# Reviewing a minibinder against PM0491

The target is PM0491, an uncharacterized protein from Pasteurella multocida, and the binder is an 81-residue, three-helix minibinder.

Target sequence: MQLVFSYIEHKSQVIPVCFWKENHQLHPLTGYLNDPMGGLNYFAFLDKVLSMLRDEDIQQGDISSNSWGVEIHGDQVYFCFLFAQEDTSLHFALSRAVLIDILVLWLAFRSQKPVAGYQEVLSFAEA

Starting binder: MKRTYEDLMKAMVEYYRKKLKSGEISSEKVLKIVEESLDMVKILKKVVKIFFGEGAKEKLEDFDKAIKILEEFLEEIEKNQ

In silico complex, binder last:
């Protein structure tokens, strides 16, 4: 399963986007990574999320974005859509360690100079 | 059951409509959130067009429906100001 980070041109700006290479379907992980949180506040948000994920003393924690509820529970992270939390078709679970790896790479991708058409492809196993 | 972007945007609009009615959130804040969401849906539509091509016609139609839902909600909020 391959996650694509890409820069695309939108409204005279070059912006980062994340999607699954194999299909264009709605997915909680890409929804979370793409969720708009505002410019400068987004880097602060990611830094806080990573600090919480890396803190072994945090066994329960809220790392939700504006539209996606994301909660730390031990070694797992659980996702839901905040506007329909009971909808189990929008629930997803991911290893806490795997999410750390993804967010480190996502932060690095977003921290470089935007070049339209530039992509990075990540392959990882879901746990 | 497979969820669509239309379904997601309907759920988001109903959530914020309820919060506006109860006074729990300002119309100014909801406008900003909805405008950002609309922009993101347009971005995702572009991703599908670029990387998945015309074989994704149903998904492109889904995005168009989601965009319409958000645009109509923006008009609704602005009329009530």
């Amino acid at each position: 399963m391959q996650l694509v980070f890409s820069y695309i041109e939108h409204k005279s700006q070059v912006i980062p986007v994340c999607f699954w290479k194999e299909n264009h379907q709605l997915h909680p992980l890409t929804g979370y990574l793409n969720d708009p949180m505002g410019g400068l506040n987004y880097f602060a948000f990611l830094d806080k999320v990573l600090s919480m994920l890396r803190d072994e003393d945090i066994q329960q924690g809220d790392i939700s974005s504006n539209s996606w509820g994301v909660e730390i529970h031990g070694d797992q992270v659980y996702f839901c859509f905040l506007f329909a939390q009971e909808d189990t078709s929008l629930h997803f679970a991911l290893s806490r360690a795997v999410l750390i790896d993804i967010l480190v790479l996502w932060l690095a991708f977003r921290s470089q100079k935007p070049v339209a058409g530039y992509q990075e492809v990540l392959s990882f196993a879901e746990a | 059951m497979k969820r669509t972007y239309e379904d997601l945007m309907k759920a988001m609009v109903e959530y914020y409509r309820k919060k506006l009615k109860s006074g729990e959130i300002s119309s100014e804040k909801v406008l900003k959130i909805v405008e950002e969401s609309l922009d993101m849906v347009k971005i995702l539509k572009k991703v599908v067009k670029i990387f998945f091509g015309e074989g994704a016609k149903e998904k492109l139609e889904d995005f168009d429906k989601a965009i319409k839902i958000l645009e109509e909600f923006l008009e609704e909020i602005e009329k009530n100001q």

The target's site combines hydrophobic strand residues, including I15, V17, F19 and F81, with loops bearing H24, P36, F83 and L90. All structures and outcomes here are computed rather than measured, with each effect reflecting how a structure prediction model scores the interface. Each trial modifies the working design, the best so far.

## Trial 1: A11I+F52W

Binder A11, in helix 1, touches target F83, while F52, in helix 2, lies against target F19, K21, N23 and H24. The pair is predicted to be neutral and is dropped. I11 also reaches target F81 and A84, and W52 keeps the same partners, so the extra bulk appears to add little.

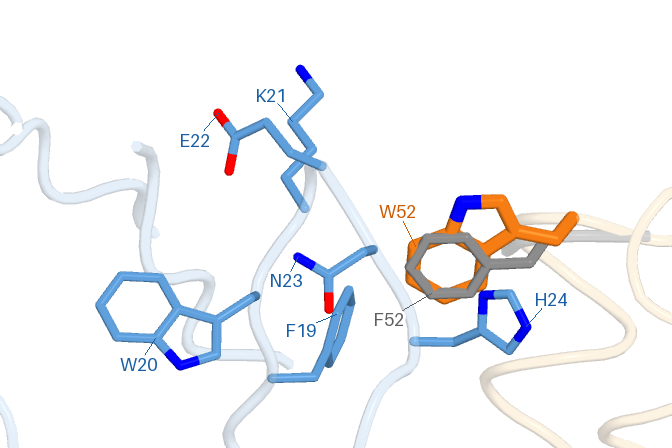
F52W beside target F19 through H24, with the old side chain gray, the new one orange and target residues blue. Dashes in these pictures mark polar contacts in a single prediction; the description keeps to bonds found in a majority of the models.

## Trial 2: I43V+K59L

Binder I43, in helix 2, rests on target H10 and I15, and K59, in helix 3, meets target H24. Predicted affinity is essentially unchanged, and the working design stands. Both new side chains retain those partners, suggesting that these contacts tolerate other aliphatic shapes.

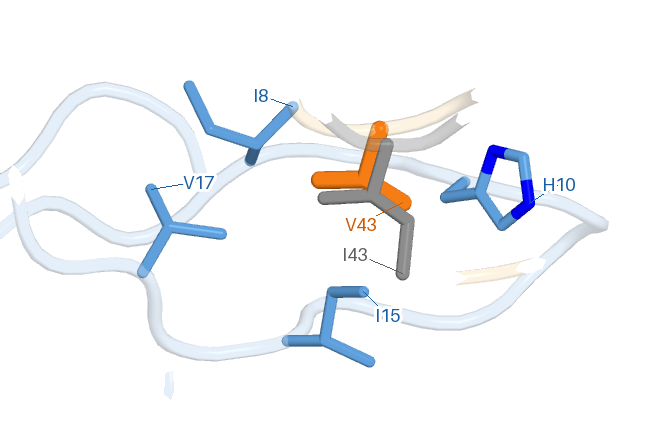
I43V with target I8, H10, I15 and V17.

## Trial 3: E35K

Binder E35, in helix 2, has no consistent target partner. The charge reversal is predicted to be neutral and is not kept. K35 finds no lasting partner either, which probably explains the indifference.

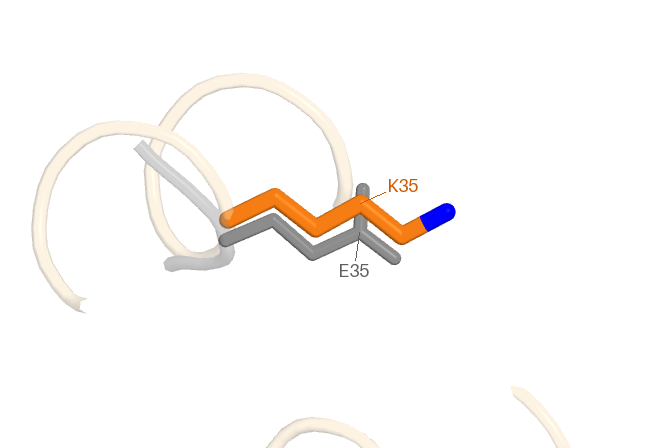
E35K, with no target residue close enough to draw.

## Trial 4: R3P

Binder R3, in the N-terminal loop, forms a salt bridge with target D87 and touches target L90. Predicted affinity rises slightly, and R3P enters the working design. Proline keeps only the L90 contact, so the contacts do not explain the gain; a stiffer loop or the removal of positive charge might.

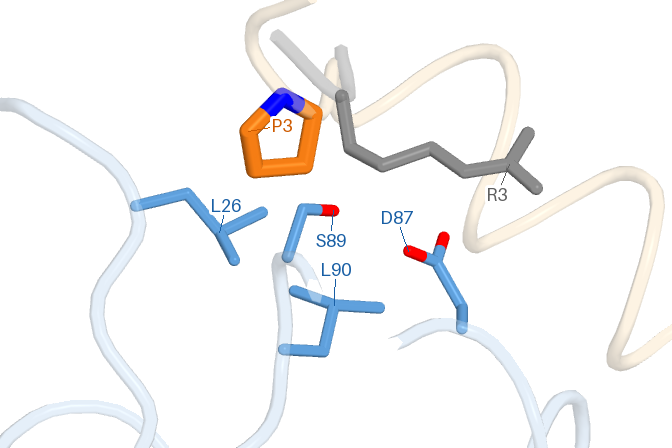
R3P with target L26, D87, S89 and L90.

## Trial 5: P3S

Binder P3 sits against target L90. Serine is about level by the score, so proline stays. S3 keeps that contact and hydrogen-bonds to target D87 and S89, perhaps offsetting the loss of proline's rigidity.

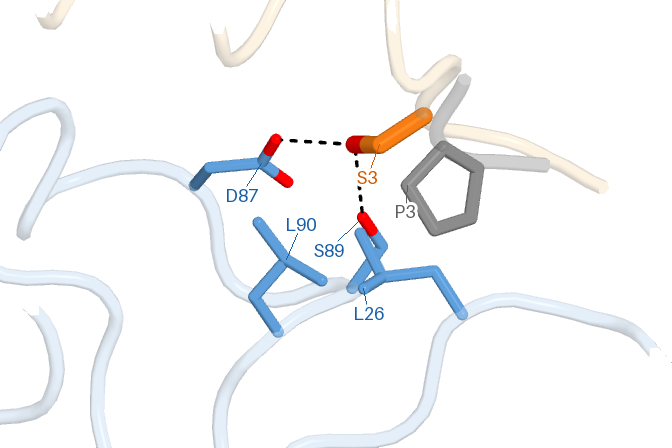
P3S near target L26, D87, S89 and L90.

## Trial 6: K2E+L8V+K59E

Binder K2 grazes target Q25, K59 touches target H24, and L8, in helix 1, nestles among target L26, W68, F81 and L90. The set is predicted to be neutral and is left behind. E2 hydrogen-bonds to target Q25 and E59 to target H24 and Q25, while the shorter V8 loses target W68. These changes may cancel, or each may matter little.

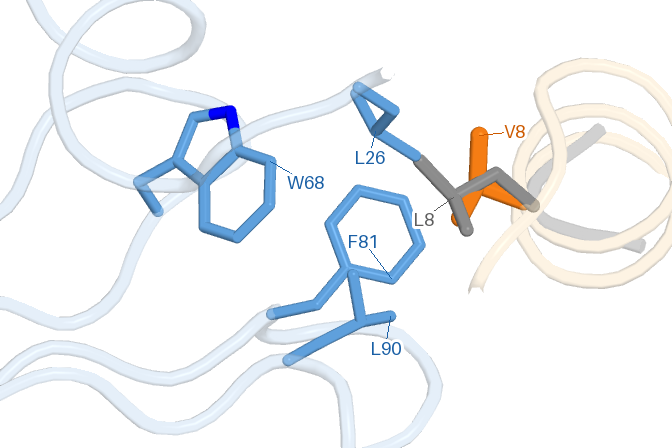
L8V among target L26, W68, F81 and L90.

## Trial 7: P3K+M12L+K59E

Binder P3, M12 (helix 1) and K59 contact target L90, F83 and H24, respectively. Predicted affinity falls, and the working design is retained. K3 restores the salt bridge to target D87, L12 still meets F83, and E59 hydrogen-bonds to H24, but binder E36 loses contacts with target P36 and G38. A penalty for positive charge at position 3 would fit trial 4, though no replacement is isolated here.

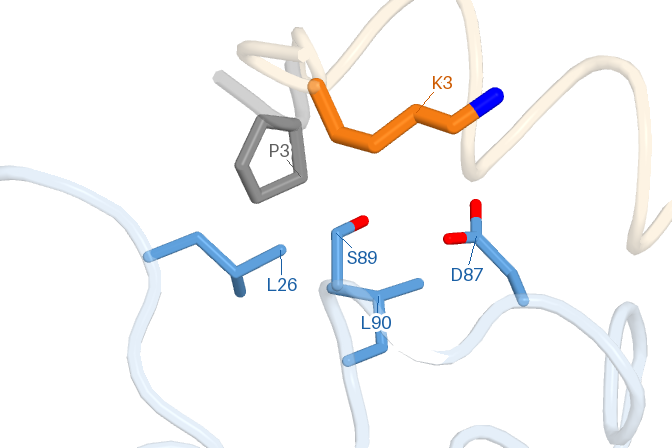
P3K alongside target L26, D87, S89 and L90.

## Trial 8: P3T+K46L

Binder P3 touches target L90, and K46, in helix 2, hydrogen-bonds to target H10 and the E9 backbone. Predicted affinity holds steady, and neither replacement is adopted. T3 hydrogen-bonds to target D87 and S89, while L46 leans on target I8. Polar and nonpolar contacts may be trading evenly.

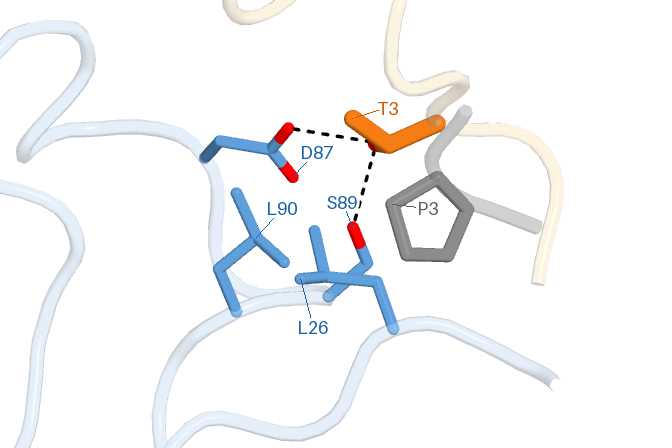
P3T with target L26, D87, S89 and L90.

## Trial 9: M1S+F51N

Binder M1 brushes target S89, and F51, in helix 2, lies against target F19. The pair is superior by the score and is carried forward. S1 remains peripheral, whereas N51 hydrogen-bonds to target H24, and binder V47 shifts from target V17 to I8. A smaller, polar residue at position 51 may let helix 2 settle better, although M1S could also contribute.

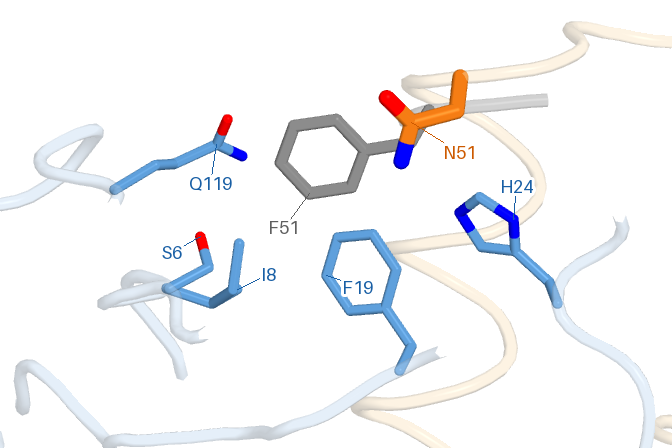
F51N with target S6, I8, F19, H24 and Q119.

## Trial 10: K2Q

Binder K2 now has no stable contact with the target. Glutamine is predicted to be neutral and is set aside. Q2 gains a hydrogen bond to target Q25 while binder N51 loses its bond to target H24, possibly an even exchange.

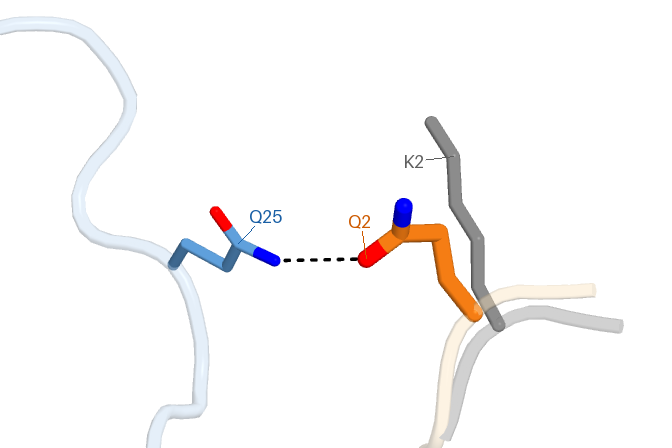
K2Q beside target Q25.

## Trial 11: P3M+S37Q+K59T

Binder P3 now contacts target L26, S89 and L90; S37, in helix 2, skims target P36; and K59 hydrogen-bonds to the target's N23 backbone. The predicted effect is slightly positive, and all three are kept. M3 lies against target A84, D87 and L90, T59 hydrogen-bonds to target H24, and Q37 stays marginal. Methionine's flexible, uncharged chain may suit this target loop, but its share of the gain is unknown. Binder N51 trades its H24 bond for contact with target F19, suggesting that bond is dispensable.

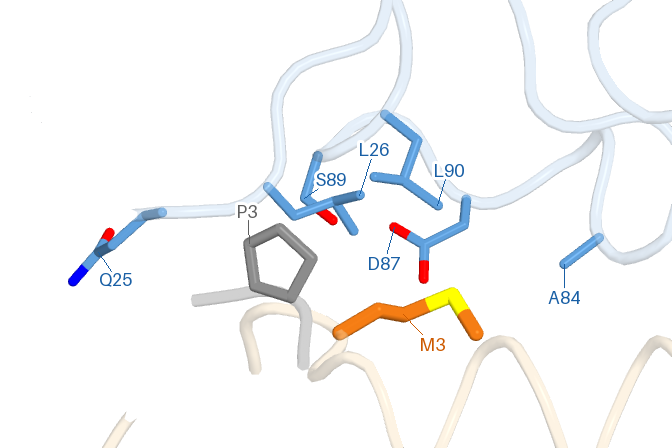
P3M with target Q25, L26, A84, D87, S89 and L90.

## Trial 12: L8A+K32I

Binder L8 contacts target L26, W68, F81 and L90, while K32, in helix 2, just reaches target G38. Predicted affinity is higher, and both replacements join the working design. A8 retains only F81, and I32 has no consistent partner in this model. Binder M3 gains contact with target F81 and a backbone hydrogen bond to target S89, so alanine may make room for it. Removing the charge at position 32 could also matter.

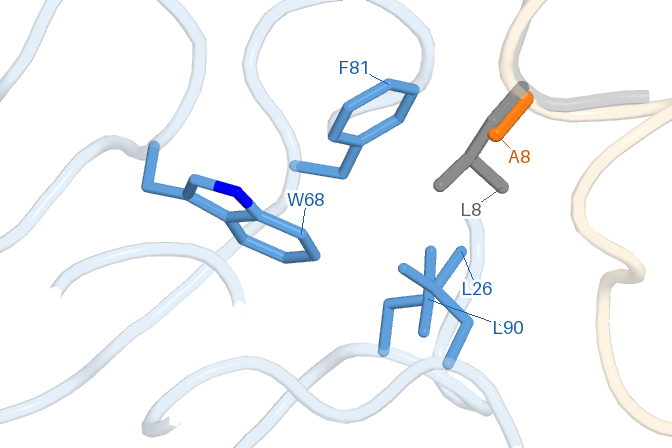
L8A among target L26, W68, F81 and L90.

## Trial 13: Y5R

Binder Y5, in helix 1, touches target Q25 and L26 and hydrogen-bonds to the L26 backbone. Arginine is slightly superior by the score and is adopted. R5 still touches L26 but bonds to the target's H24 backbone instead. Its long side chain may be better placed to donate a hydrogen bond to this loop.

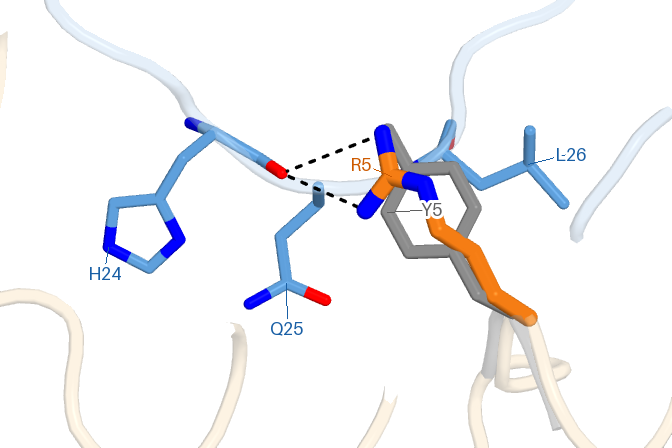
Y5R beside target H24, Q25 and L26.

## Trial 14: K2E+A8L+D39E

Binder K2 touches target S89 and A8 touches target F81; D39, in helix 2, hydrogen-bonds to target H10 and forms a salt bridge with target K11. Predicted affinity hardly moves, so the working design stands. E39 preserves both interactions, E2 only grazes S89, and L8 regains its hydrophobic partners as binder M3 loses F81 and its S89 bond. Positions 3 and 8 may compete for space, and alanine is not clearly preferable on its own.

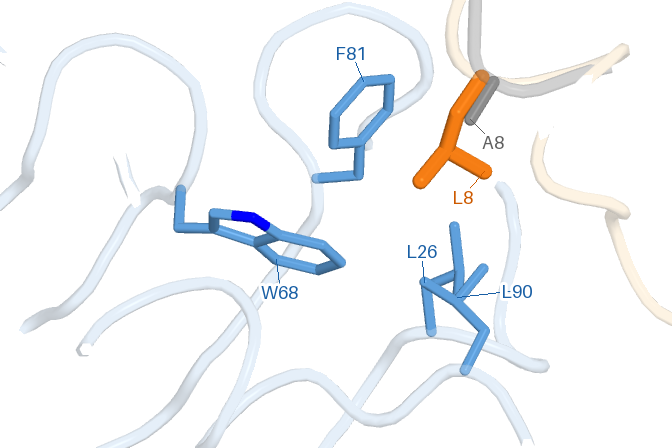
A8L among target L26, W68, F81 and L90.

## The final design and what the target favors

The best design comes from trial 13 and carries M1S+R3M+Y5R+L8A+K32I+S37Q+F51N+K59T. Its predicted affinity is far higher than the starting binder's, and its interface is modelled with confidence.

Final binder: SKMTREDAMKAMVEYYRKKLKSGEISSEKVLIIVEEQLDMVKILKKVVKINFGEGAKETLEDFDKAIKILEEFLEEIEKNQ

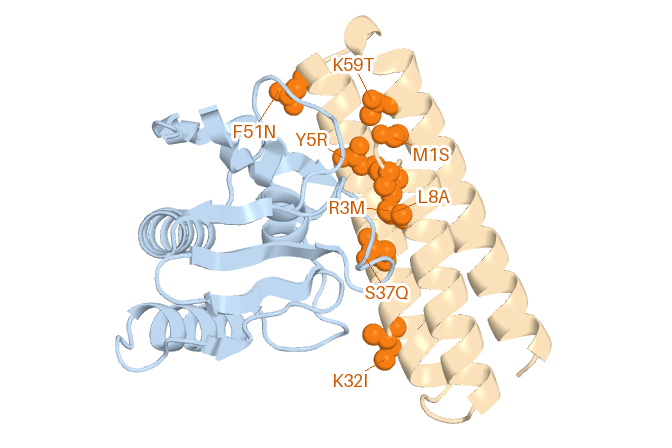
The final complex, with the target pale blue, the binder pale orange and side chains that differ from the start as orange spheres.

The predictions favor a largely hydrophobic interface with polar edges. Binder A11, M12, Y15 and Y16 surround target F83, while binder I43 and V47 cover target I8, I15, V17 and F19. Binder V48, F52, A56 and T59 gather around target H24. Among the acidic residues, binder D39 engages target H10 and K11, and binder E36 bonds to the target backbone at G38 and G39. Many of these positions are never varied, so their importance is inferred from contacts.

The clearest preferences, both slight, are for proline over arginine at binder position 3 and arginine over tyrosine at 5. Combined replacements further favor methionine at 3, alanine at 8, isoleucine at 32 and small polar residues at 51 and 59, without establishing individual credit. Positive charge at position 3 seems best avoided, despite its salt bridge. Extra bulk at 11 and 52, or added hydrogen bonds from position 2, bring no predicted gain.